# A nanobody against a MerR family transcriptional regulator

The starting design is a nanobody that sits against a largely hydrophobic, helical patch on a MerR family transcriptional regulator from Pseudomonadota.

Target: MTQEHIALSLEETRLTVDELSVSCTVSREWIVQHVQAGVLLADPSPDPSGWGFSGRDLLRVRRLYALERDFDANPELAGLVADLFDELERLRGRLRRAGLPVD

Starting nanobody: QVQLQESGGGLVQAGGSLRLSCAASGSDISNYLAGWYRQAPGKQREFVAISLGGVTIYAGSVKGRFTISRDNAKNTVYLQMNSLEPEDTAVYYCNVFRDNKGYWGQGTQVTVSA

Predicted starting complex, target first:
């Protein structure tokens, strides 16, 4: 999936737990556990089969899994770090729109 | 590819201080997640501290005693360890997370005697 295709999909994509699992190569159980822990946010539903996720959630799952696998982060630390990554990208975007150096 | 080398470990008495260094080569590590982990004999490796974008996070057991910092000009991450306790005895590992991949150093031994 190209970077441009990913950007166009992020806001409009709705993924099921199964689709997210396949796309990110993580188990359904992993996703359920991370939603239950509050590290992933799903569209609300009493049952995981009814949960919905966006393309932003796909990118977040990939980052959480890599942090847990390769940085030895537990789910809570991985979530905090993922939030920090999101905040940094948001701030960098504001600097770019203001014509300031991103650093 | 990032290569990491820790240094600064050694033997110190309880209450003492050490400063660990993690020098990176191969790629610049400024702006990337960096951290310190430790592993005591017979125990699982545990989180100590991380640094990302000027934000630092510490394990509860070391908060207030340890400080992670960086020197981007030297491509180096530091861990200042104060008020050391025997329970801090472990091999300390540096880690950098870049492009969804983690890179680990070989570790440096810290031994705190009573």

Numbering runs sequentially along each chain, without an antibody scheme. All structures and binding outcomes here are predictions, with no affinity measurements behind them.

The binder's L33, Y37, I50, N95, F97 and W104 surround the target's F71. Binder Y37, N95 and W104 also hydrogen-bond to the target backbone at D70 and F71, while framework R45 forms a salt bridge with target D72. Binder F47 and CDR2 cover the target's L77, L80, L84, F85 and L88.

Every mutation is in the binder, and each design is built on and compared with the best design so far.

## N100F and K101D

In CDR3, N100 rests against target A66 and K101 grazes target D70. With both mutated, predicted binding is weaker, and no reliable pose emerges. Aspartate may repel D70, or phenylalanine may fit poorly; the pair leaves this unresolved.

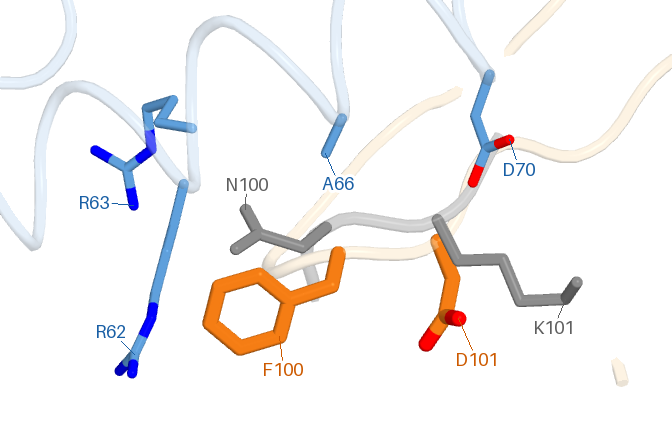
N100F and K101D overlaid on the earlier pose near target R62, R63, A66 and D70, with old side chains gray, new ones orange and target residues blue. Only one of the repeated predictions is pictured each time, with dashes for its possible hydrogen bonds; a bond that most other predictions lack is treated as absent in the text.

## Y58S and F97W

Y58 in CDR2 has no lasting target contact, whereas F97 in CDR3 lies against target A66, L67, D70, F71 and F85. The pair is expected to hurt, and the pose becomes uncertain. Tryptophan may be too large for this site, though Y58S could also contribute.

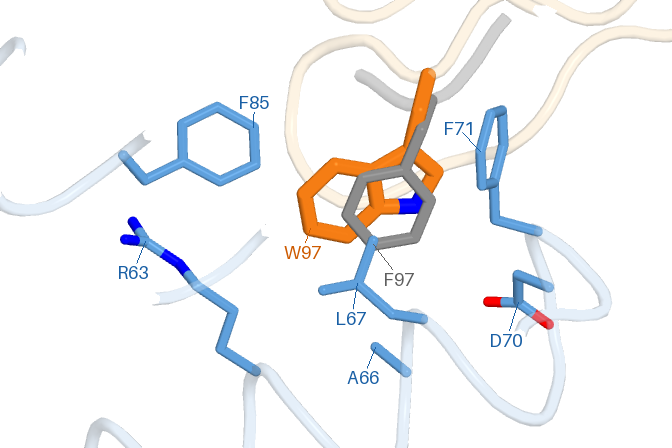
F97W among target R63, A66, L67, D70, F71 and F85.

## G35P

G35 in CDR1 only brushes target F71. The proline variant is expected to be a much weaker binder and has no dependable pose. Proline restricts the backbone and removes an amide hydrogen, which may distort the strand beneath F71.

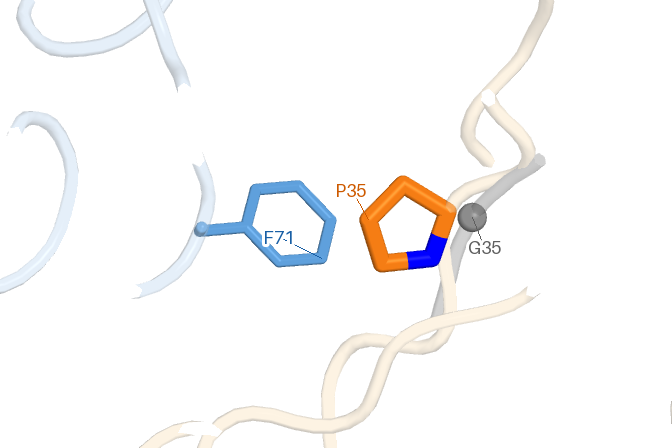
G35P overlaid on the earlier pose beside target F71.

## G53S and F97G

G53 in CDR2 sits just within reach of target L88, and F97 covers the patch around target L67 and F71. Predicted binding is far weaker, with no clear placement of the binder. Losing the aromatic ring is the likelier cause, although the serine is not tested alone.

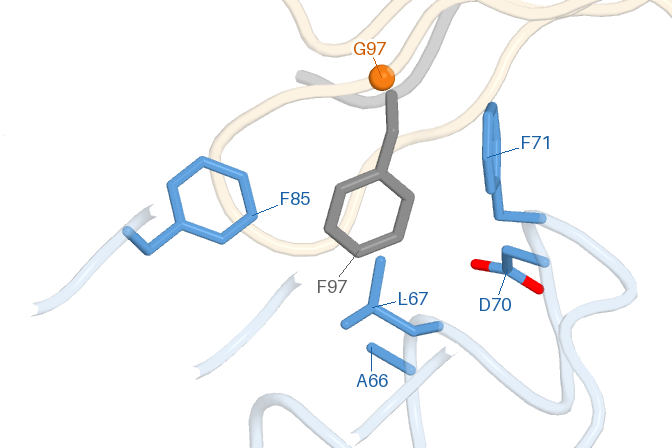
F97G overlaid on the earlier pose near target A66, L67, D70, F71 and F85.

## L33E

L33 in CDR1 contacts target F71 and V81. Glutamate here is expected to hurt badly, and the complex cannot be modelled with confidence. Burying a charge against these nonpolar side chains probably costs too much.

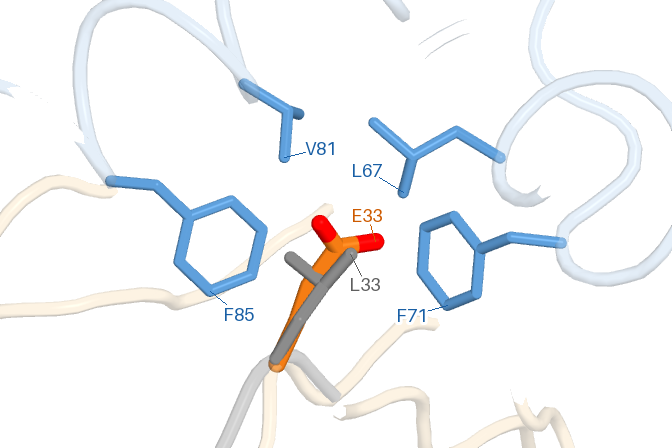
L33E overlaid on the earlier pose near target L67, F71, V81 and F85.

## V96T

V96 in CDR3 makes no consistent target contact. Threonine, similar in shape but polar, is expected to help greatly, and this becomes the best design so far.

T96 itself only grazes target F71, but its neighbours shift. Binder Y37 gains a hydrogen bond to the target's D72 backbone, N95 moves its hydrogen bond from the D70 backbone to that of F71, and F97 loses contact with D70. The benefit may come from this reseating.

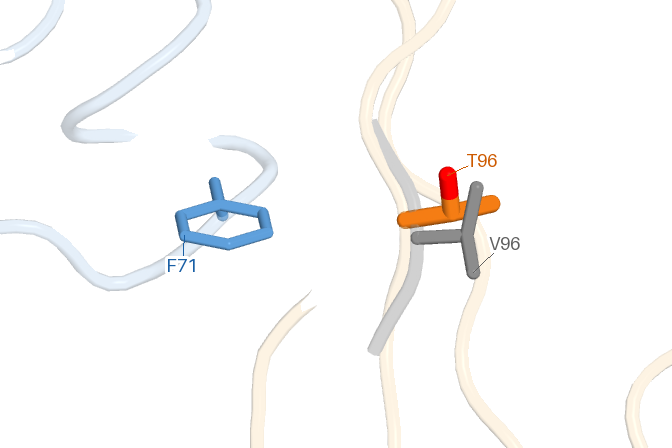
V96T beside target F71.

## K101R

K101 lies at the fringe of target D70. Arginine leaves predicted binding about the same and is not kept. It retains both the positive charge and the glancing contact, so little seems to change.

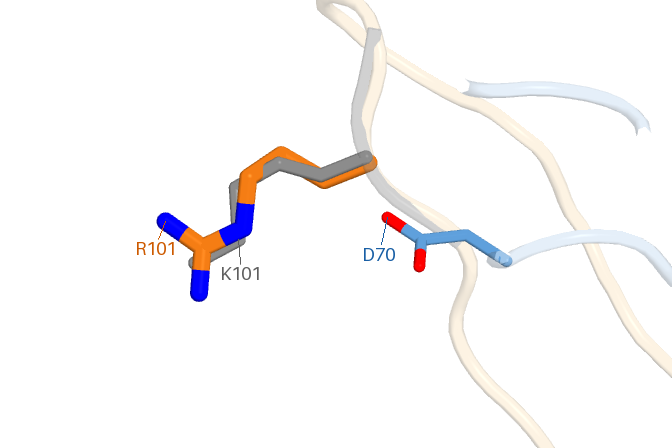
K101R beside target D70.

## A34G and F97L

A34 in CDR1 brushes target F71, while F97 now contacts target A66, L67, F71 and F85. This design is expected to be a weaker binder.

G34 has no regular contact, and L97 reaches only L67 and F71. Binder L33 picks up target F85, but Y37 no longer lies against F71. Thinner coverage of the patch may explain the loss, with either mutation contributing.

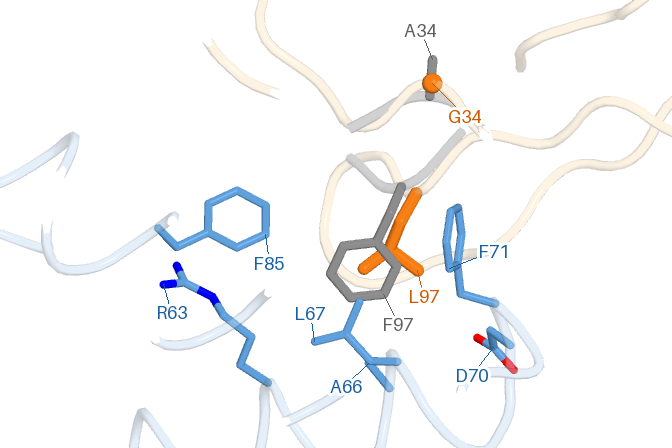
F97L and A34G with target R63, A66, L67, D70, F71 and F85.

## G53A and N100L

G53 is barely in contact with target L88, and N100 lies against target A66. Predicted binding is stronger, so both mutations join V96T in the best design so far.

A53 settles against L88, while L100 extends across target R62, R63 and A66, plausibly using the arginines' hydrocarbon stems. Both add nonpolar contact at the rim of the site, and neither can be credited alone.

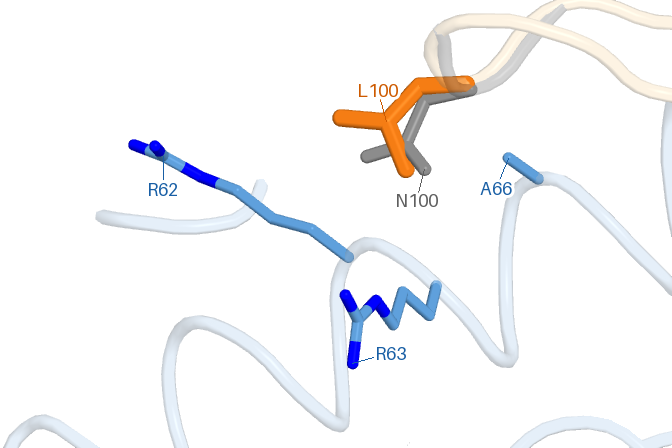
N100L with target R62, R63 and A66.

## Y32W

Y32 in CDR1 has no persistent contact with the target. Tryptophan is expected to help and is carried forward. W32 makes no regular contact either, so the contacts do not explain the gain.

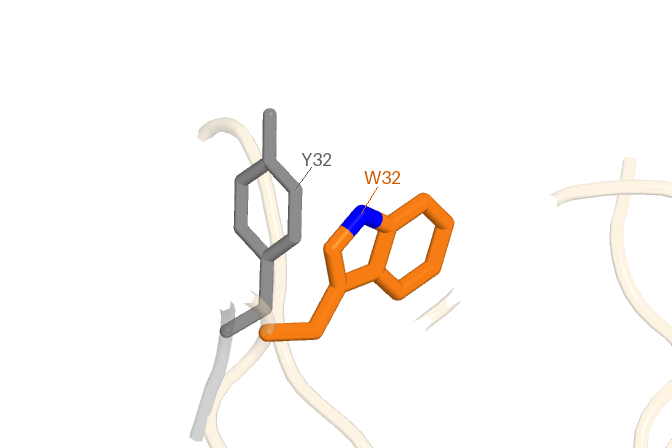
Y32W, with no target residue close enough to be drawn.

## A53G and G102H

A53 rests against target L88, and G102 in CDR3 grazes target D70. Together the mutations make predicted binding much weaker and leave the pose unresolved. Earlier designs dock well with G53, so crowding by histidine seems the likelier problem, though losing the L88 contact may add to it.

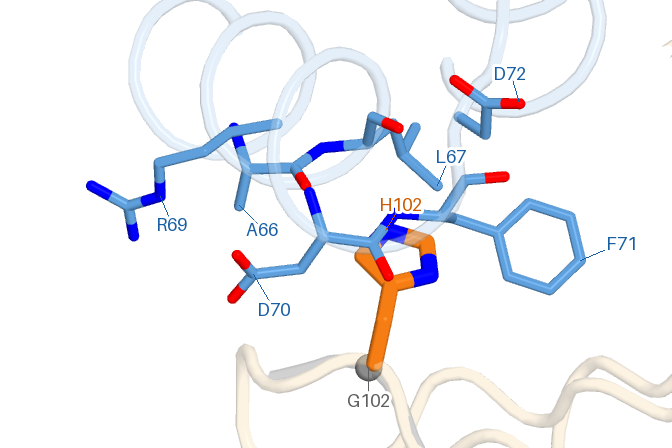
G102H overlaid on the earlier pose near target R69, D70, F71 and D72.

## F97L

F97 spans target A66, L67, F71 and F85. Leucine, this time on its own, is expected to hurt. It keeps L67 and F71 but loses A66 and F85, suggesting that hydrophobicity needs the ring's reach to cover this patch.

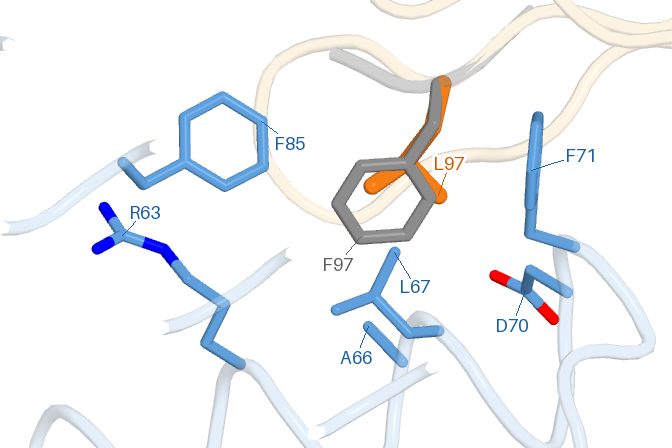
F97L among target R63, A66, L67, D70, F71 and F85.

## V55Y

V55 in CDR2 leans on target L84. Tyrosine is expected to make little difference, and valine stays. Y55 also contacts just L84, so its extra bulk apparently finds nothing more to cover.

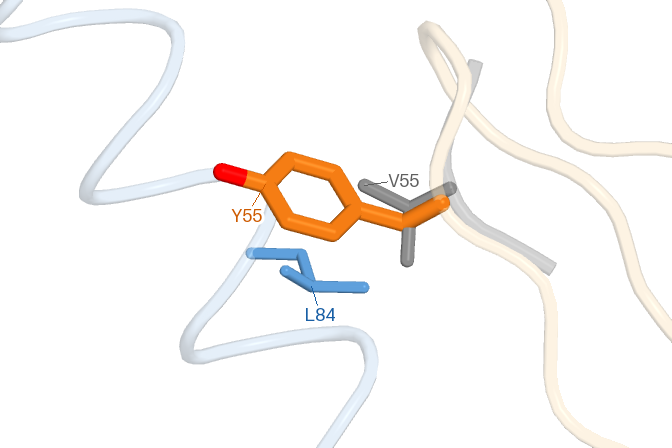
V55Y beside target L84.

## G102A

G102 makes only a passing contact with target D70. With alanine, predicted binding is essentially unchanged, and glycine is retained. A102 meets target D70 and F71, and binder I57 gains target L77. A methyl group seems to fit, but added contacts need not improve a design.

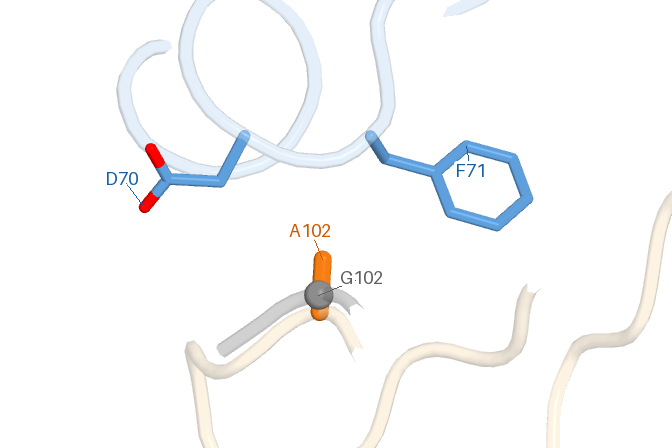
G102A beside target D70 and F71.

## G102L

The same glycine, at the edge of target D70, now becomes leucine. The result is expected to be a far weaker binder, without a trustworthy pose. Alongside the alanine and histidine designs, this suggests room for only a very small side chain.

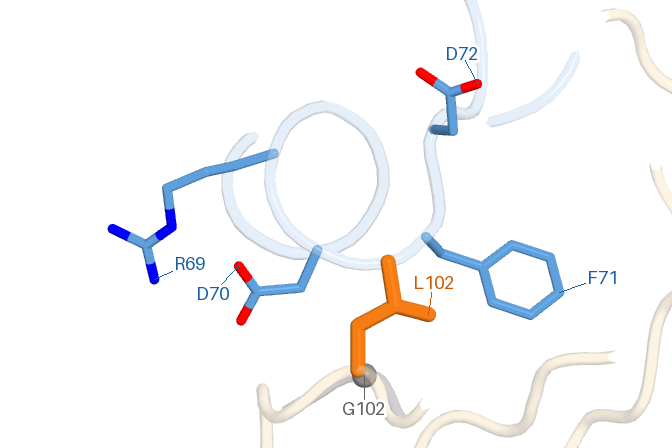
G102L overlaid on the earlier pose near target R69, D70, F71 and D72.

## L52G and F97I

L52 in CDR2 contacts target L84, F85 and L88, and F97 covers target A66, L67, F71 and F85. The pair is expected to hurt severely, and no convincing pose remains. Both mutations shrink side chains around F85, probably leaving gaps, but their shares cannot be separated here.

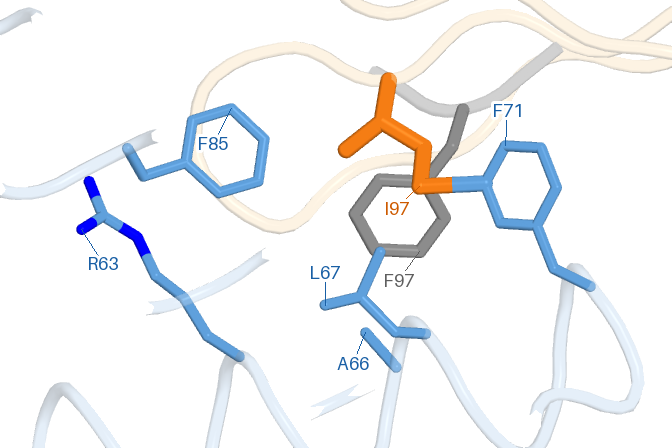
F97I with target R63, A66, L67, F71 and F85.

## F97I

Here L52 stays, and only F97, lying between target A66, L67, F71 and F85, is mutated. Predicted binding is again far weaker and the pose uncertain, so F97I can do the damage without L52G. Isoleucine branches close to the backbone and may mimic the flat ring even less well than leucine.

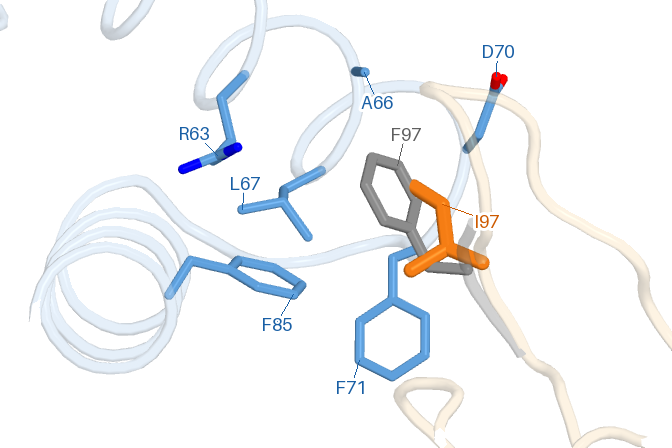
F97I among target R63, A66, L67, D70, F71 and F85.

## F97Y

This mutation adds a hydroxyl to the ring that contacts target A66, L67, F71 and F85. Tyrosine is expected to hurt. It keeps those partners, but binder Y37 no longer lies against F71. The hydroxyl may sit poorly in nonpolar surroundings and nudge the interface.

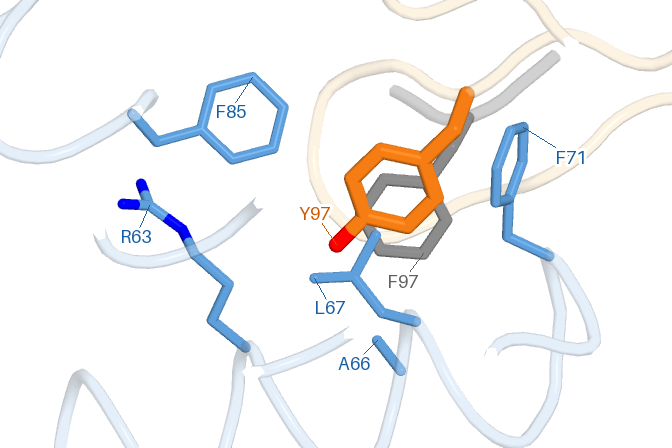
F97Y among target R63, A66, L67, F71 and F85.

## The best design

The best design overall carries Y32W, G53A, V96T and N100L. It is expected to be a much stronger binder than the start, and its interface is modelled with confidence.

Final nanobody: QVQLQESGGGLVQAGGSLRLSCAASGSDISNWLAGWYRQAPGKQREFVAISLAGVTIYAGSVKGRFTISRDNAKNTVYLQMNSLEPEDTAVYYCNTFRDLKGYWGQGTQVTVSA

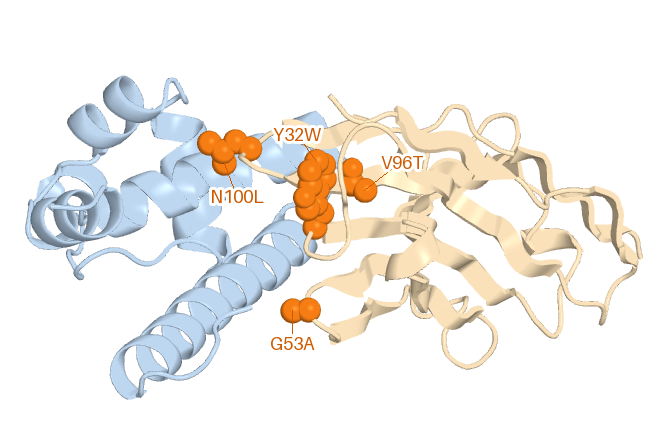
The whole final complex, with the target pale blue, the binder pale orange and the side chains that differ from the start as orange spheres.

## What this target wants

The predictions favor a close, nonpolar fit around target F71, with polar groups anchoring the backbone from D70 to D72. Binder Y37, N95 and W104 supply the hydrogen bonds and R45 the salt bridge to D72, while F47, I50 and L52 cover the patch from target L77 to L88. These roles rest on modelled contacts, since none of these residues is mutated alone.

On the binder, the predictions favor phenylalanine at 97 over every replacement tried, leucine over glutamate at 33, and threonine over valine at 96. They also favor alanine at 53 together with leucine at 100, and tryptophan at 32 for reasons that remain unclear. Position 55 accepts valine or tyrosine, and 101 lysine or arginine.

They argue against a charge at 33, proline at 35, any departure from phenylalanine tried at 97, and side chains much larger than alanine at 102.